The starting design was a 68-residue minibinder of three helices, modelled against the large subunit of exodeoxyribonuclease VII from Gammaproteobacteria. Its third helix lay across the target's strands, while the first and second mainly met the flanking loops. Every structure and outcome described here was computed, and nothing was measured.

Target sequence: MLPSQSPAIFTVSRLNQTVRLLLEHEMGQVWISGEISNFTQPASGHWYFTLKDDTAQVRCAMFRNSNRRVTFRPQHGQQVLVRANITLYEPRGDYQIIVESMQPAGEGLLQQKYEQLKAKLQTEGLFDLQYKKSLPSPAHCVGVITSKNRCCAT

Starting binder: QEEEEEEYERLFEEGFRLAQEIAANANDPELRENAEDMLEDMREAKSLDTKVTLAQFAHILYYKFKNQ

Co-folded model of the target and the binder:
Amino acid sequence: MLPSQSPAIFTVSRLNQTVRLLLEHEMGQVWISGEISNFTQPASGHWYFTLKDDTAQVRCAMFRNSNRRVTFRPQHGQQVLVRANITLYEPRGDYQIIVESMQPAGEGLLQQKYEQLKAKLQTEGLFDLQYKKSLPSPAHCVGVITSKNRCCAT
Amino acid sequence: QEEEEEEYERLFEEGFRLAQEIAANANDPELRENAEDMLEDMREAKSLDTKVTLAQFAHILYYKFKNQ
């Protein structure tokens, strides 16, 4: 239980601890979509990775007891939807998440990705019906900052 | 730069001790297993980036342990 009253003056350590407790107690579980990068699976089977979009990233872990329920093999560059808890690494004040479930970002998103690849490289059809990235789908805008995501400019 | 690396090594050593305490004392078998697995990974860790990551999550496991 978080303290019911604030101290008059915080040390840095107490500030970070207080923020961690607030995040854990008040946020509950959240859903986050993003792209996997730097995926690592040591011999123990725990998963460590970065989850990112076009403007931000956060370090993640999915411990073996949770990742056993995942039926696909996470790969660098893969879009996913995770359910996670938010926390803080107190010694450095670093924001982190602990992933409880992971699923691919829908089959429709994969097909949208195929369309954006096609649209970007269809120079062979001078007047191709349209130059279309999957990104234009309003329901699936994921804020990618690559050269093909000009609409979400950084 | 050298001071930053020394700080991360110290935090890694602390994380190792915390994981040992969890593995020895946690009543929750899932928490104990996660700590034992993490100790194995920490013994094999070579790069600073891996050590930073393991230290971070060892501390987070410890917060869960202290709440039991």
């Amino acid at each position: 239980m978080l303290p019911s009253q604030s101290p008059a003056i915080f040390t840095v350590s107490r500030l970070n601890q207080t923020v961690r407790l607030l995040l854990e107690h008040e946020m509950g579980q959240v859903w986050i979509s993003g792209e996997i990068s730097n995926f690592t699976q040591p011999a123990s089977g725990h998963w460590y990775f970065t989850l990112k979009d076009d403007t931000a990233q956060v370090r993640c872990a999915m411990f073996r007891n949770s990742n056993r329920r995942v039926t696909f093999r996470p790969q660098h560059g893969q879009q996913v939807l995770v359910r996670a808890n938010i926390t803080l690494y107190e010694p450095r004040g670093d924001y982190q998440i602990i992933v409880e479930s992971m699923q691919p970002a829908g089959e429709g998103l994969l097909q949208q990705k195929y369309e954006q690849l096609k649209a970007k490289l269809q120079t062979e059809g001078l007047f191709d019906l349209q130059y279309k990235k999957s990104l234009p789908s309003p329901a699936h805008c994921v804020g990618v900052i690559t050269s093909k995501n000009r609409c979400c400019a950084t | 730069q050298e001071e930053e690396e020394e700080e991360y090594e110290r935090l890694f050593e602390e994380g190792f001790r915390l994981a040992q305490e969890i593995a020895a004392n946690a009543n929750d078998p899932e928490l104990r297993e996660n700590a034992e697995d993490m100790l194995e990974d920490m013994r094999e860790a070579k790069s600073l980036d891996t050590k930073v990551t393991l230290a971070q999550f060892a501390h987070i496991l410890y917060y869960k342990f202290k709440n039991q």

On helix 3, binder Phe57 sat among target Tyr48, Cys60, Ala61, Phe63, Gln96 and Ile98, with binder Leu54, Ile60 and Leu61 extending the nonpolar contact. Helix 2 presented a polar face, in which binder Asp41 hydrogen-bonded to target Ser44 and binder Glu33 and Asp37 paired with target Arg64. On helix 1, binder Glu4, Glu7, Tyr8 and Leu11 gathered around target Arg92. Each trial made swaps in the parent sequence, meaning the best binder up to that point.

Trial 1 combined Leu11→Tyr, Asp49→Tyr and Gln56→Tyr and scored far below the starting design. Leu11 had rested against target Pro91 and Arg92, and Gln56 against target Tyr89 and Gln96, while Asp49 had no persistent partner. The variant could not be placed reliably. The added rings may have crowded the interface, but no single swap could be blamed.

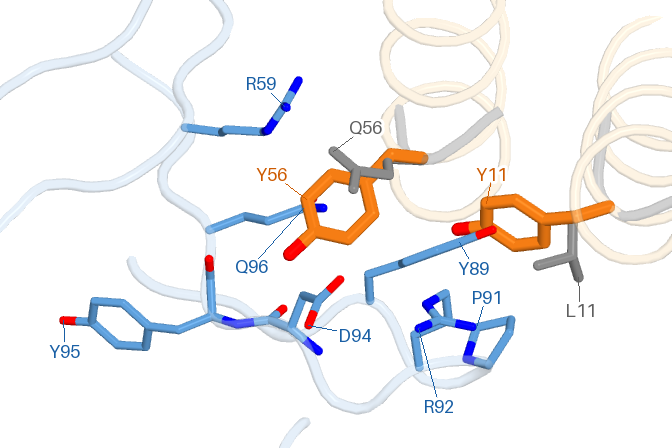
Gln56→Tyr and Leu11→Tyr are overlaid on the parent pose near target Tyr89, Pro91, Arg92 and Gln96, with old side chains gray, new ones orange and target residues blue. The close-ups each come from a single predicted structure, whose polar contacts are dashed; only those that persist from model to model count as bonds in the text.

Trial 2, Asp41→Gln, was predicted to be severely damaging. The aspartate had touched target Pro42 and hydrogen-bonded to both the backbone and side chain of target Ser44. With glutamine, no dependable binding mode emerged, suggesting that this loop suited a short carboxylate better than a longer, neutral amide.

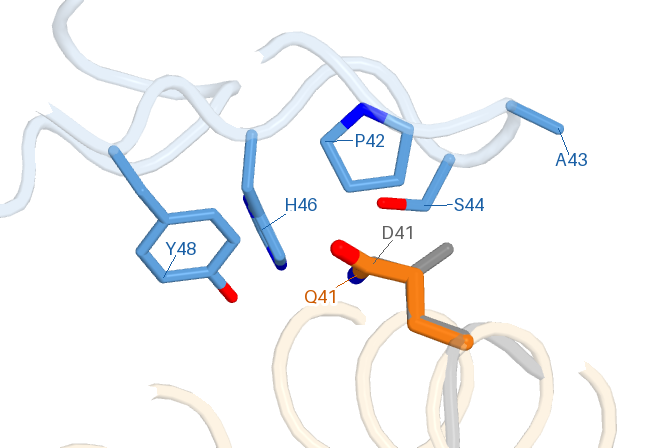
Asp41→Gln is overlaid on the parent pose beside target Pro42 and Ser44.

In trial 3, Ile60→Tyr increased predicted affinity. Isoleucine had contacted target Thr87, Gln96 and Ile98, and tyrosine kept Thr87 and Ile98 while exchanging Gln96 for target Phe63. Reaching an aromatic neighbor plausibly let helix 3 cover this largely nonpolar patch better. Elsewhere, binder Glu30 replaced binder Asn34 as a hydrogen-bond partner of target Asn65. This variant became the parent sequence.

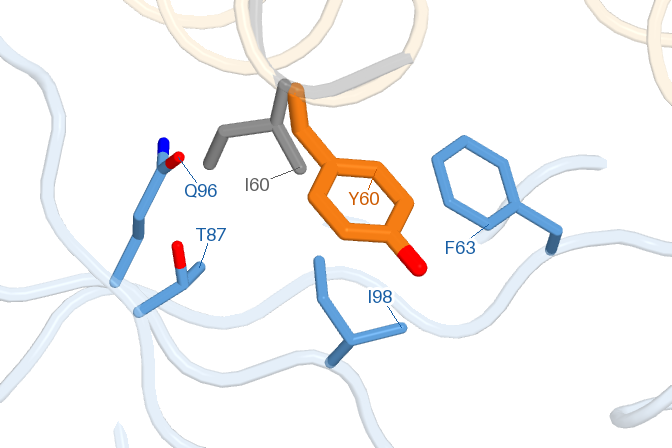
Ile60→Tyr is shown with target Phe63, Thr87, Gln96 and Ile98.

Trial 4 introduced Glu30→Thr, which was predicted to be tolerated. On helix 2, threonine stayed against target Asn65 but lost the glutamate's hydrogen bond to it, so that bond seemed to contribute little. A tie did not displace the parent sequence.

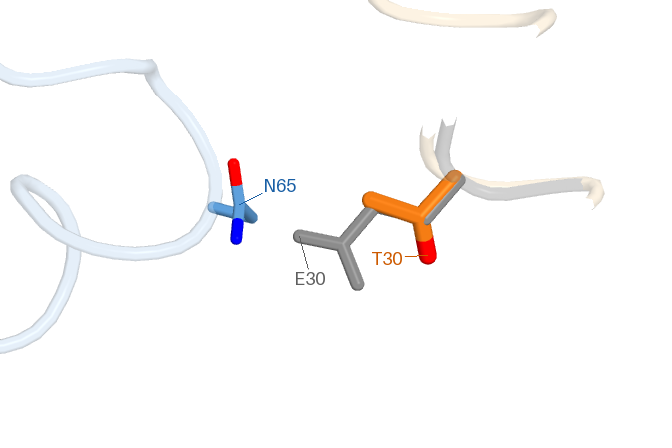
Glu30→Thr is shown beside target Asn65.

With Thr50→Phe, trial 5 scored level with the parent sequence. Threonine had made no lasting contact from this part of helix 3, whereas the ring reached target Thr40, Pro42 and Tyr48. Covering more surface brought no evident benefit here, and the swap was not kept.

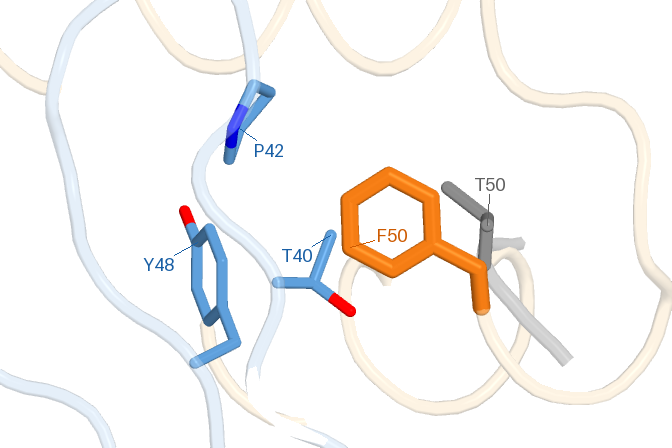
Thr50→Phe is shown with target Thr40, Pro42 and Tyr48.

In trial 6, Tyr63→Glu left predicted affinity about the same. The tyrosine had lain against target Arg20 and Glu90, hydrogen-bonding to the latter's backbone. Glutamate formed a salt bridge with Arg20 but brought its negative charge close to Glu90, so attraction and repulsion may have cancelled. The binder retained Tyr63.

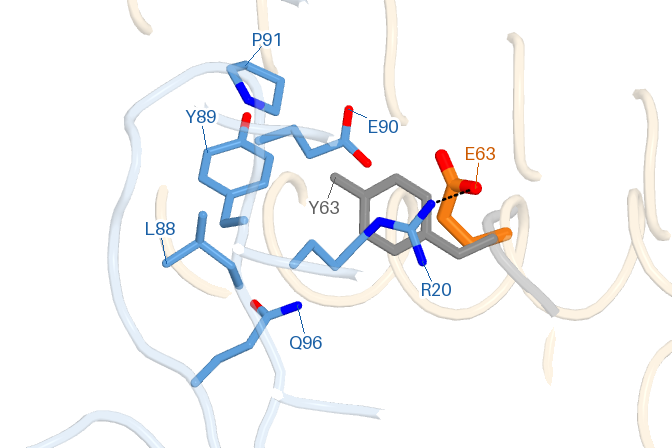
Tyr63→Glu is shown with target Arg20 and Glu90.

Trial 7 brought together Leu11→Val, Gln56→Tyr and Phe57→Tyr, and the variant underperformed in silico. Valine lost the leucine's contacts with target Pro91 and Arg92 and only grazed target Tyr89. Binder Tyr56 gained a hydrogen bond to target Asp94, and binder Tyr57 bonded to the backbone of target Arg59, Ala61 and Ile97. Lost packing at position 11 or the cost of burying a hydroxyl could have outweighed these bonds, although the effects were not separated.

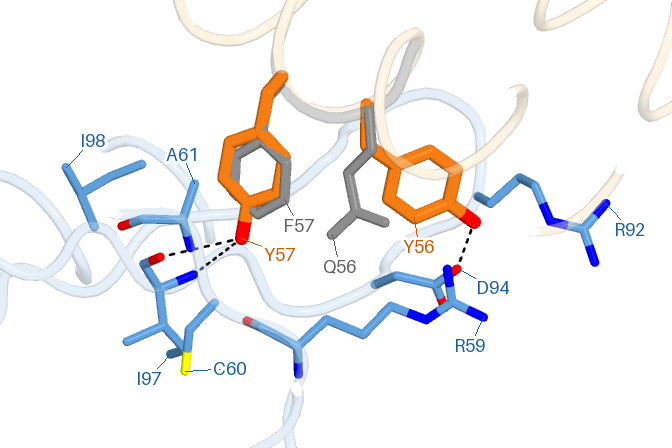
Phe57→Tyr and Gln56→Tyr are shown with target Arg59, Ala61, Asp94 and Ile97.

Gln56→Met, in trial 8, was predicted to be neutral and was not adopted. Methionine preserved the contacts with target Tyr89 and Gln96 and added one with target Arg59. The backbone hydrogen bond to Gln96 also survived, as might be expected of a bond that does not use the binder's side chain.

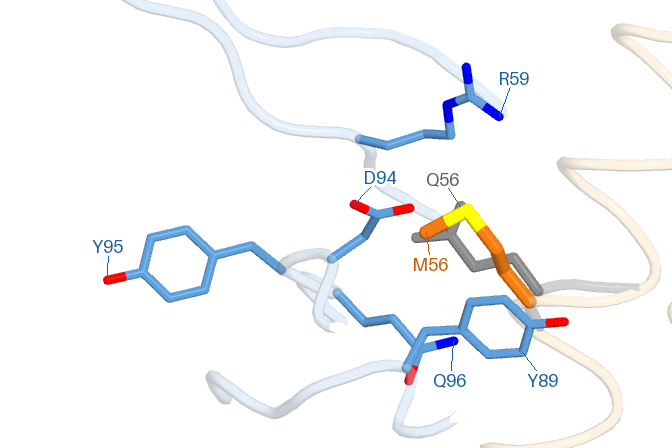
Gln56→Met is shown with target Arg59, Tyr89 and Gln96.

Trial 9, Phe57→Trp, roughly matched the parent sequence in silico. The larger ring occupied much the same site, against target Tyr48, Cys60, Ala61, Gln96 and Ile98, but no longer touched target Arg59, which also lost its hydrogen bond with binder Thr53. The site appeared to accept a bigger aromatic without rewarding it, and Phe57 stayed.

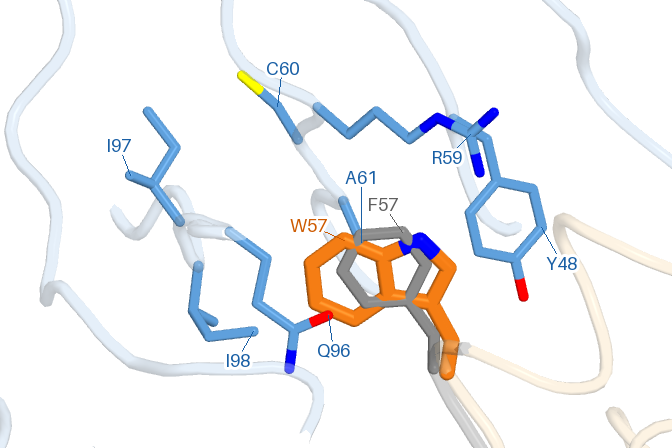
Phe57→Trp is shown with target Tyr48, Arg59, Ala61 and Ile98.

In trial 10, Asp41→Lys sharply decreased predicted affinity. A long, positive side chain replaced the carboxylate that had bonded to target Ser44, and the binder's placement became uncertain. Together with the glutamine result, this suggested that the loop needed the aspartate's short reach, its negative charge, or both.

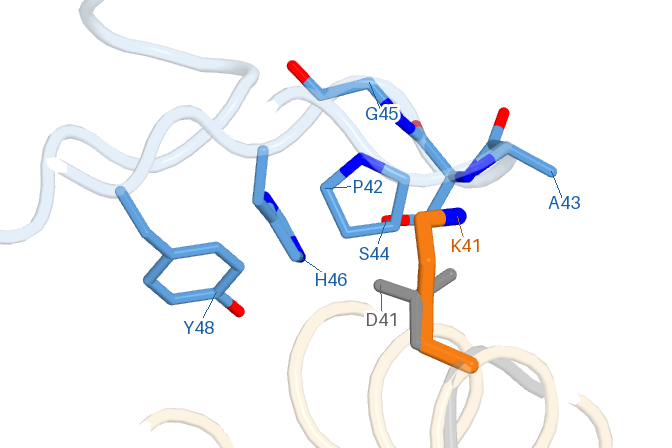
Asp41→Lys is overlaid on the parent pose near target Pro42, Ser44 and His46.

Trial 11 combined Glu30→His, Met38→Leu and Asp49→Glu and scored far below the parent sequence. Histidine gave up the contact with target Asn65, and Glu49 lost the aspartate's faint contact with target Arg59. Binder Met38 had brushed target Tyr48 and Phe63, whereas leucine brushed target His46 and Tyr48. These modest changes did not explain so large a decline.

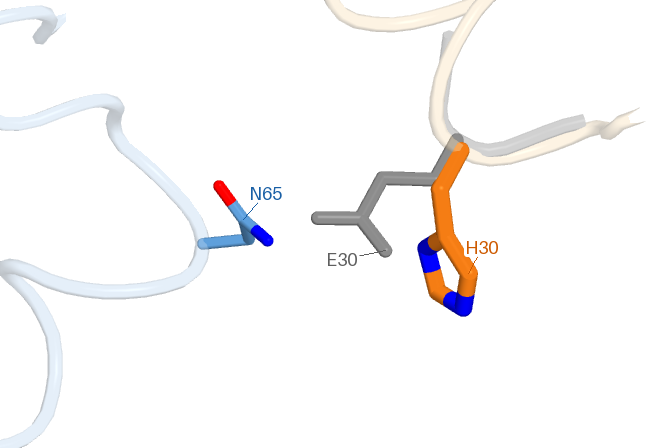
Glu30→His is shown beside target Asn65.

Leu11→Trp, in trial 12, was predicted to be highly damaging. Leucine had fitted against target Pro91 and Arg92, and with tryptophan the complex had no well-defined arrangement. The indole was probably too bulky for that loop. The earlier tyrosine and valine variants were consistent with a preference for leucine's size and shape, though both carried other swaps.

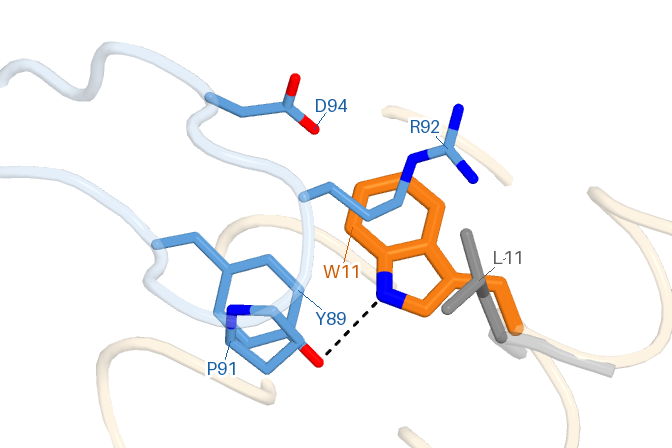
Leu11→Trp is shown with target Tyr89, Pro91 and Arg92.

Trial 13, Glu30→Asn, made no appreciable difference to predicted affinity and was set aside. The shorter side chain lost steady contact with target Asn65, while binder Asn34 gained contact with target Phe63. As with threonine, the hydrogen bond from position 30 appeared dispensable.

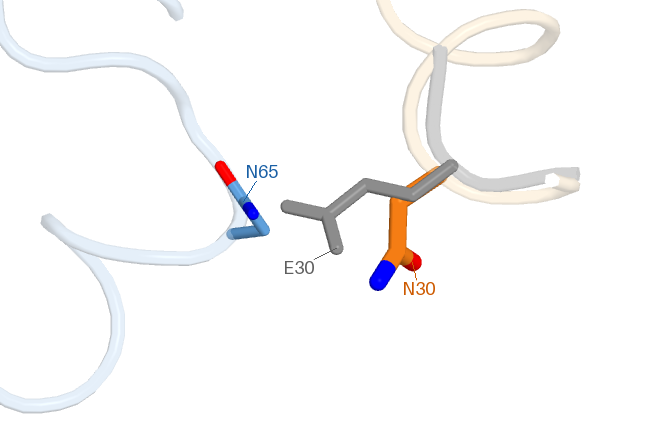
Glu30→Asn is shown beside target Asn65.

In trial 14, Glu33→Ser was predicted to be tolerated. A salt bridge with target Arg64 gave way to a glancing contact. Ion pairs open to water often contribute little net stability, which may have been the case here. The parent sequence kept Glu33.

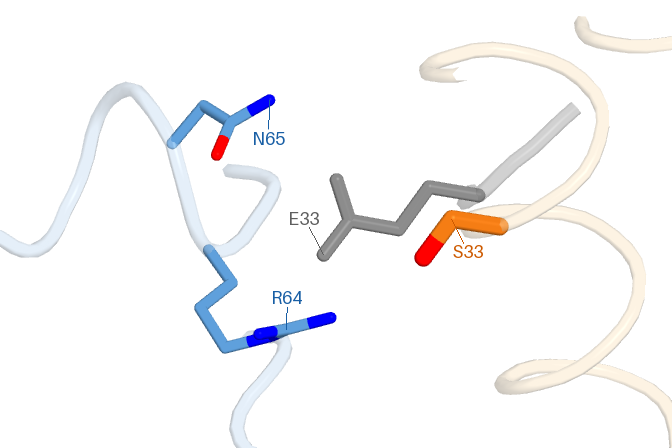
Glu33→Ser is shown with target Arg64 and Asn65.

Trial 15, Asp37→Gly, scored on a par with the parent sequence. Aspartate had contacted target Ser44, hydrogen-bonded to target His46 and paired with target Arg64, whereas glycine scarcely reached Ser44 and His46. Binder Asn34, however, settled against target His46 and Phe63 and gained a backbone hydrogen bond to His46, perhaps offsetting the loss. The variant was not adopted.

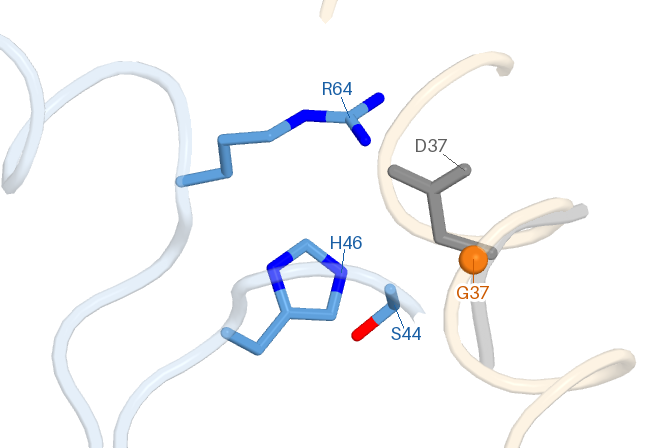
Asp37→Gly is shown with target Ser44, His46 and Arg64.

Trial 16 combined Tyr8→Asp, Asp37→Gly and Gln56→Gly, and the variant outperformed the parent sequence in silico. Asp8 replaced the tyrosine's packing and hydrogen bond to target Arg92 with a salt bridge, while binder Glu7 lost its own bridge to that arginine. Gly56 shed the side-chain contacts with target Tyr89 and Gln96 but kept the backbone hydrogen bond to Gln96. Gly37 was again accompanied by new contacts between binder Asn34 and target His46 and Phe63. Because Asp37→Gly alone had been neutral, the gain presumably involved the other swaps or their combination, perhaps through better charge pairing or a closer approach of the helices. All three were carried into the new parent sequence.

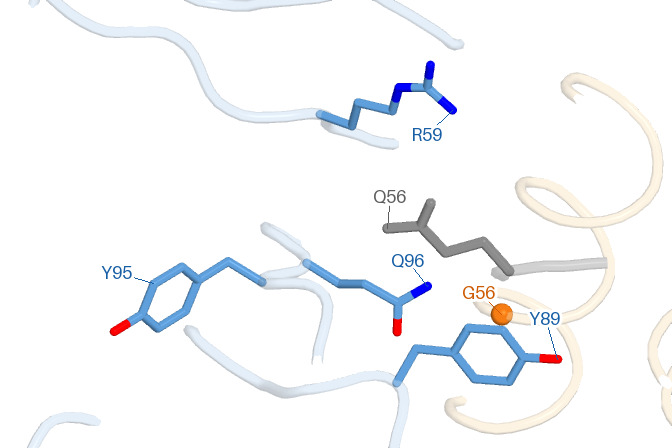
Gln56→Gly is shown with target Arg59, Tyr89 and Gln96.

In trial 17, Gln20→Arg, Glu40→Gln and Tyr63→Gln together decreased predicted affinity steeply. Binder Gln20 had lacked a stable partner, and Glu40 had only skimmed target Ala43 and Ser44, but Tyr63 had leaned on target Arg20 and hydrogen-bonded to target Glu90. No trustworthy pose was obtained. Loss of the ring was an incomplete explanation, since glutamate had been tolerated there in an earlier parent sequence.

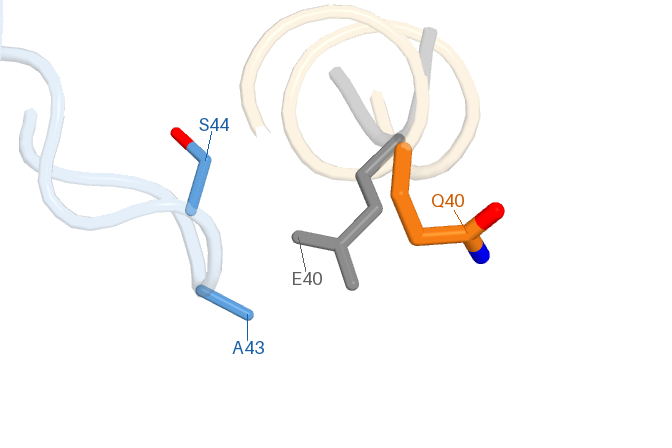
Glu40→Gln is overlaid on the parent pose beside target Ala43 and Ser44.

Trial 18 made the Glu40→Gln swap alone, and it was predicted to be neutral. Glutamine turned a marginal contact into firmer packing against target Ala43, but was not retained. The preceding decline therefore probably required at least one of the other two swaps.

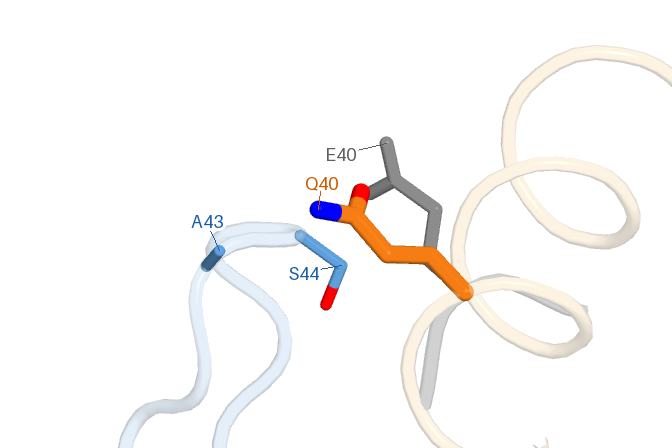
Glu40→Gln is shown with target Ala43 and Ser44.

In trial 19, Glu21→Ala underperformed by a wide margin in silico. The helix 1 glutamate had no regular contact with the target, yet alanine met target Leu110 in a shifted pose. Binder Glu30 lost its hydrogen bond to target Asn65, and binder Asn34 and His59 lost their packing against target His46 and Pro91, respectively. The shift may account for the decline, but the contacts did not reveal why it occurred.

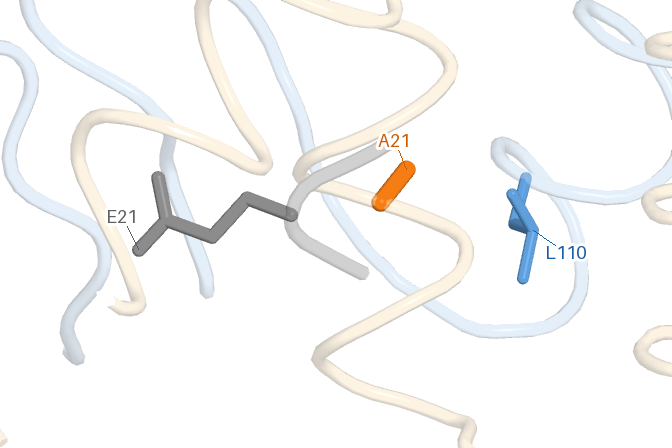
Glu21→Ala is shown near target Leu110, with the parent binder overlaid on the variant's pose.

The best design overall came from trial 16 and carried Tyr8→Asp, Asp37→Gly, Gln56→Gly and Ile60→Tyr. It scored far above the starting design, and its interface was predicted with confidence.

Final binder: QEEEEEEDERLFEEGFRLAQEIAANANDPELRENAEGMLEDMREAKSLDTKVTLAGFAHYLYYKFKNQ

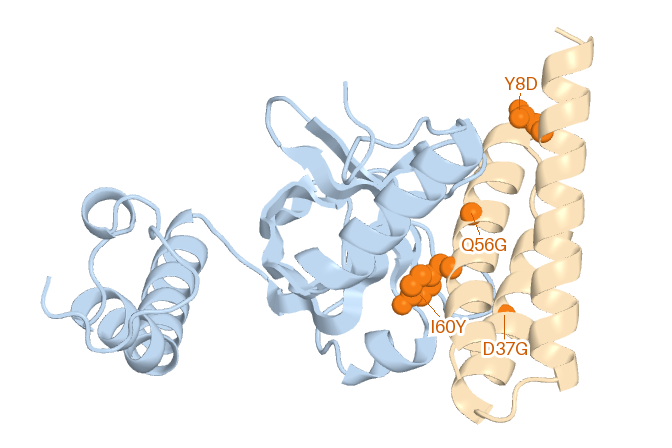
The whole final complex is shown with the target pale blue, the binder pale orange and the side chains that differ from the start as orange spheres.

Taken together, the predictions favored a binder that laid a nonpolar, aromatic face across the target's strands. At its center, binder position 57 took phenylalanine or tryptophan against target Tyr48, Ala61 and Ile98, flanked by binder Leu54 and Leu61. Tyrosine at position 60, reaching target Phe63, was the only swap predicted to be advantageous on its own. On either side, the predictions favored aspartate at binder position 41 for the target's Ser44 loop and leucine at position 11 for target Pro91 and Arg92. Aspartate at position 8 and glycines at 37 and 56 were favored as a set, with position 56 bonding through its backbone.

Binder positions 30, 33, 40, 50 and 63 each accepted a single swap with little predicted effect, so adding or removing a contact there was a poor guide to the outcome. The predictions argued against longer neutral or positive side chains at position 41, against bulky rings at position 11, and against assuming that a residue without target contacts, such as binder Glu21, was free to change.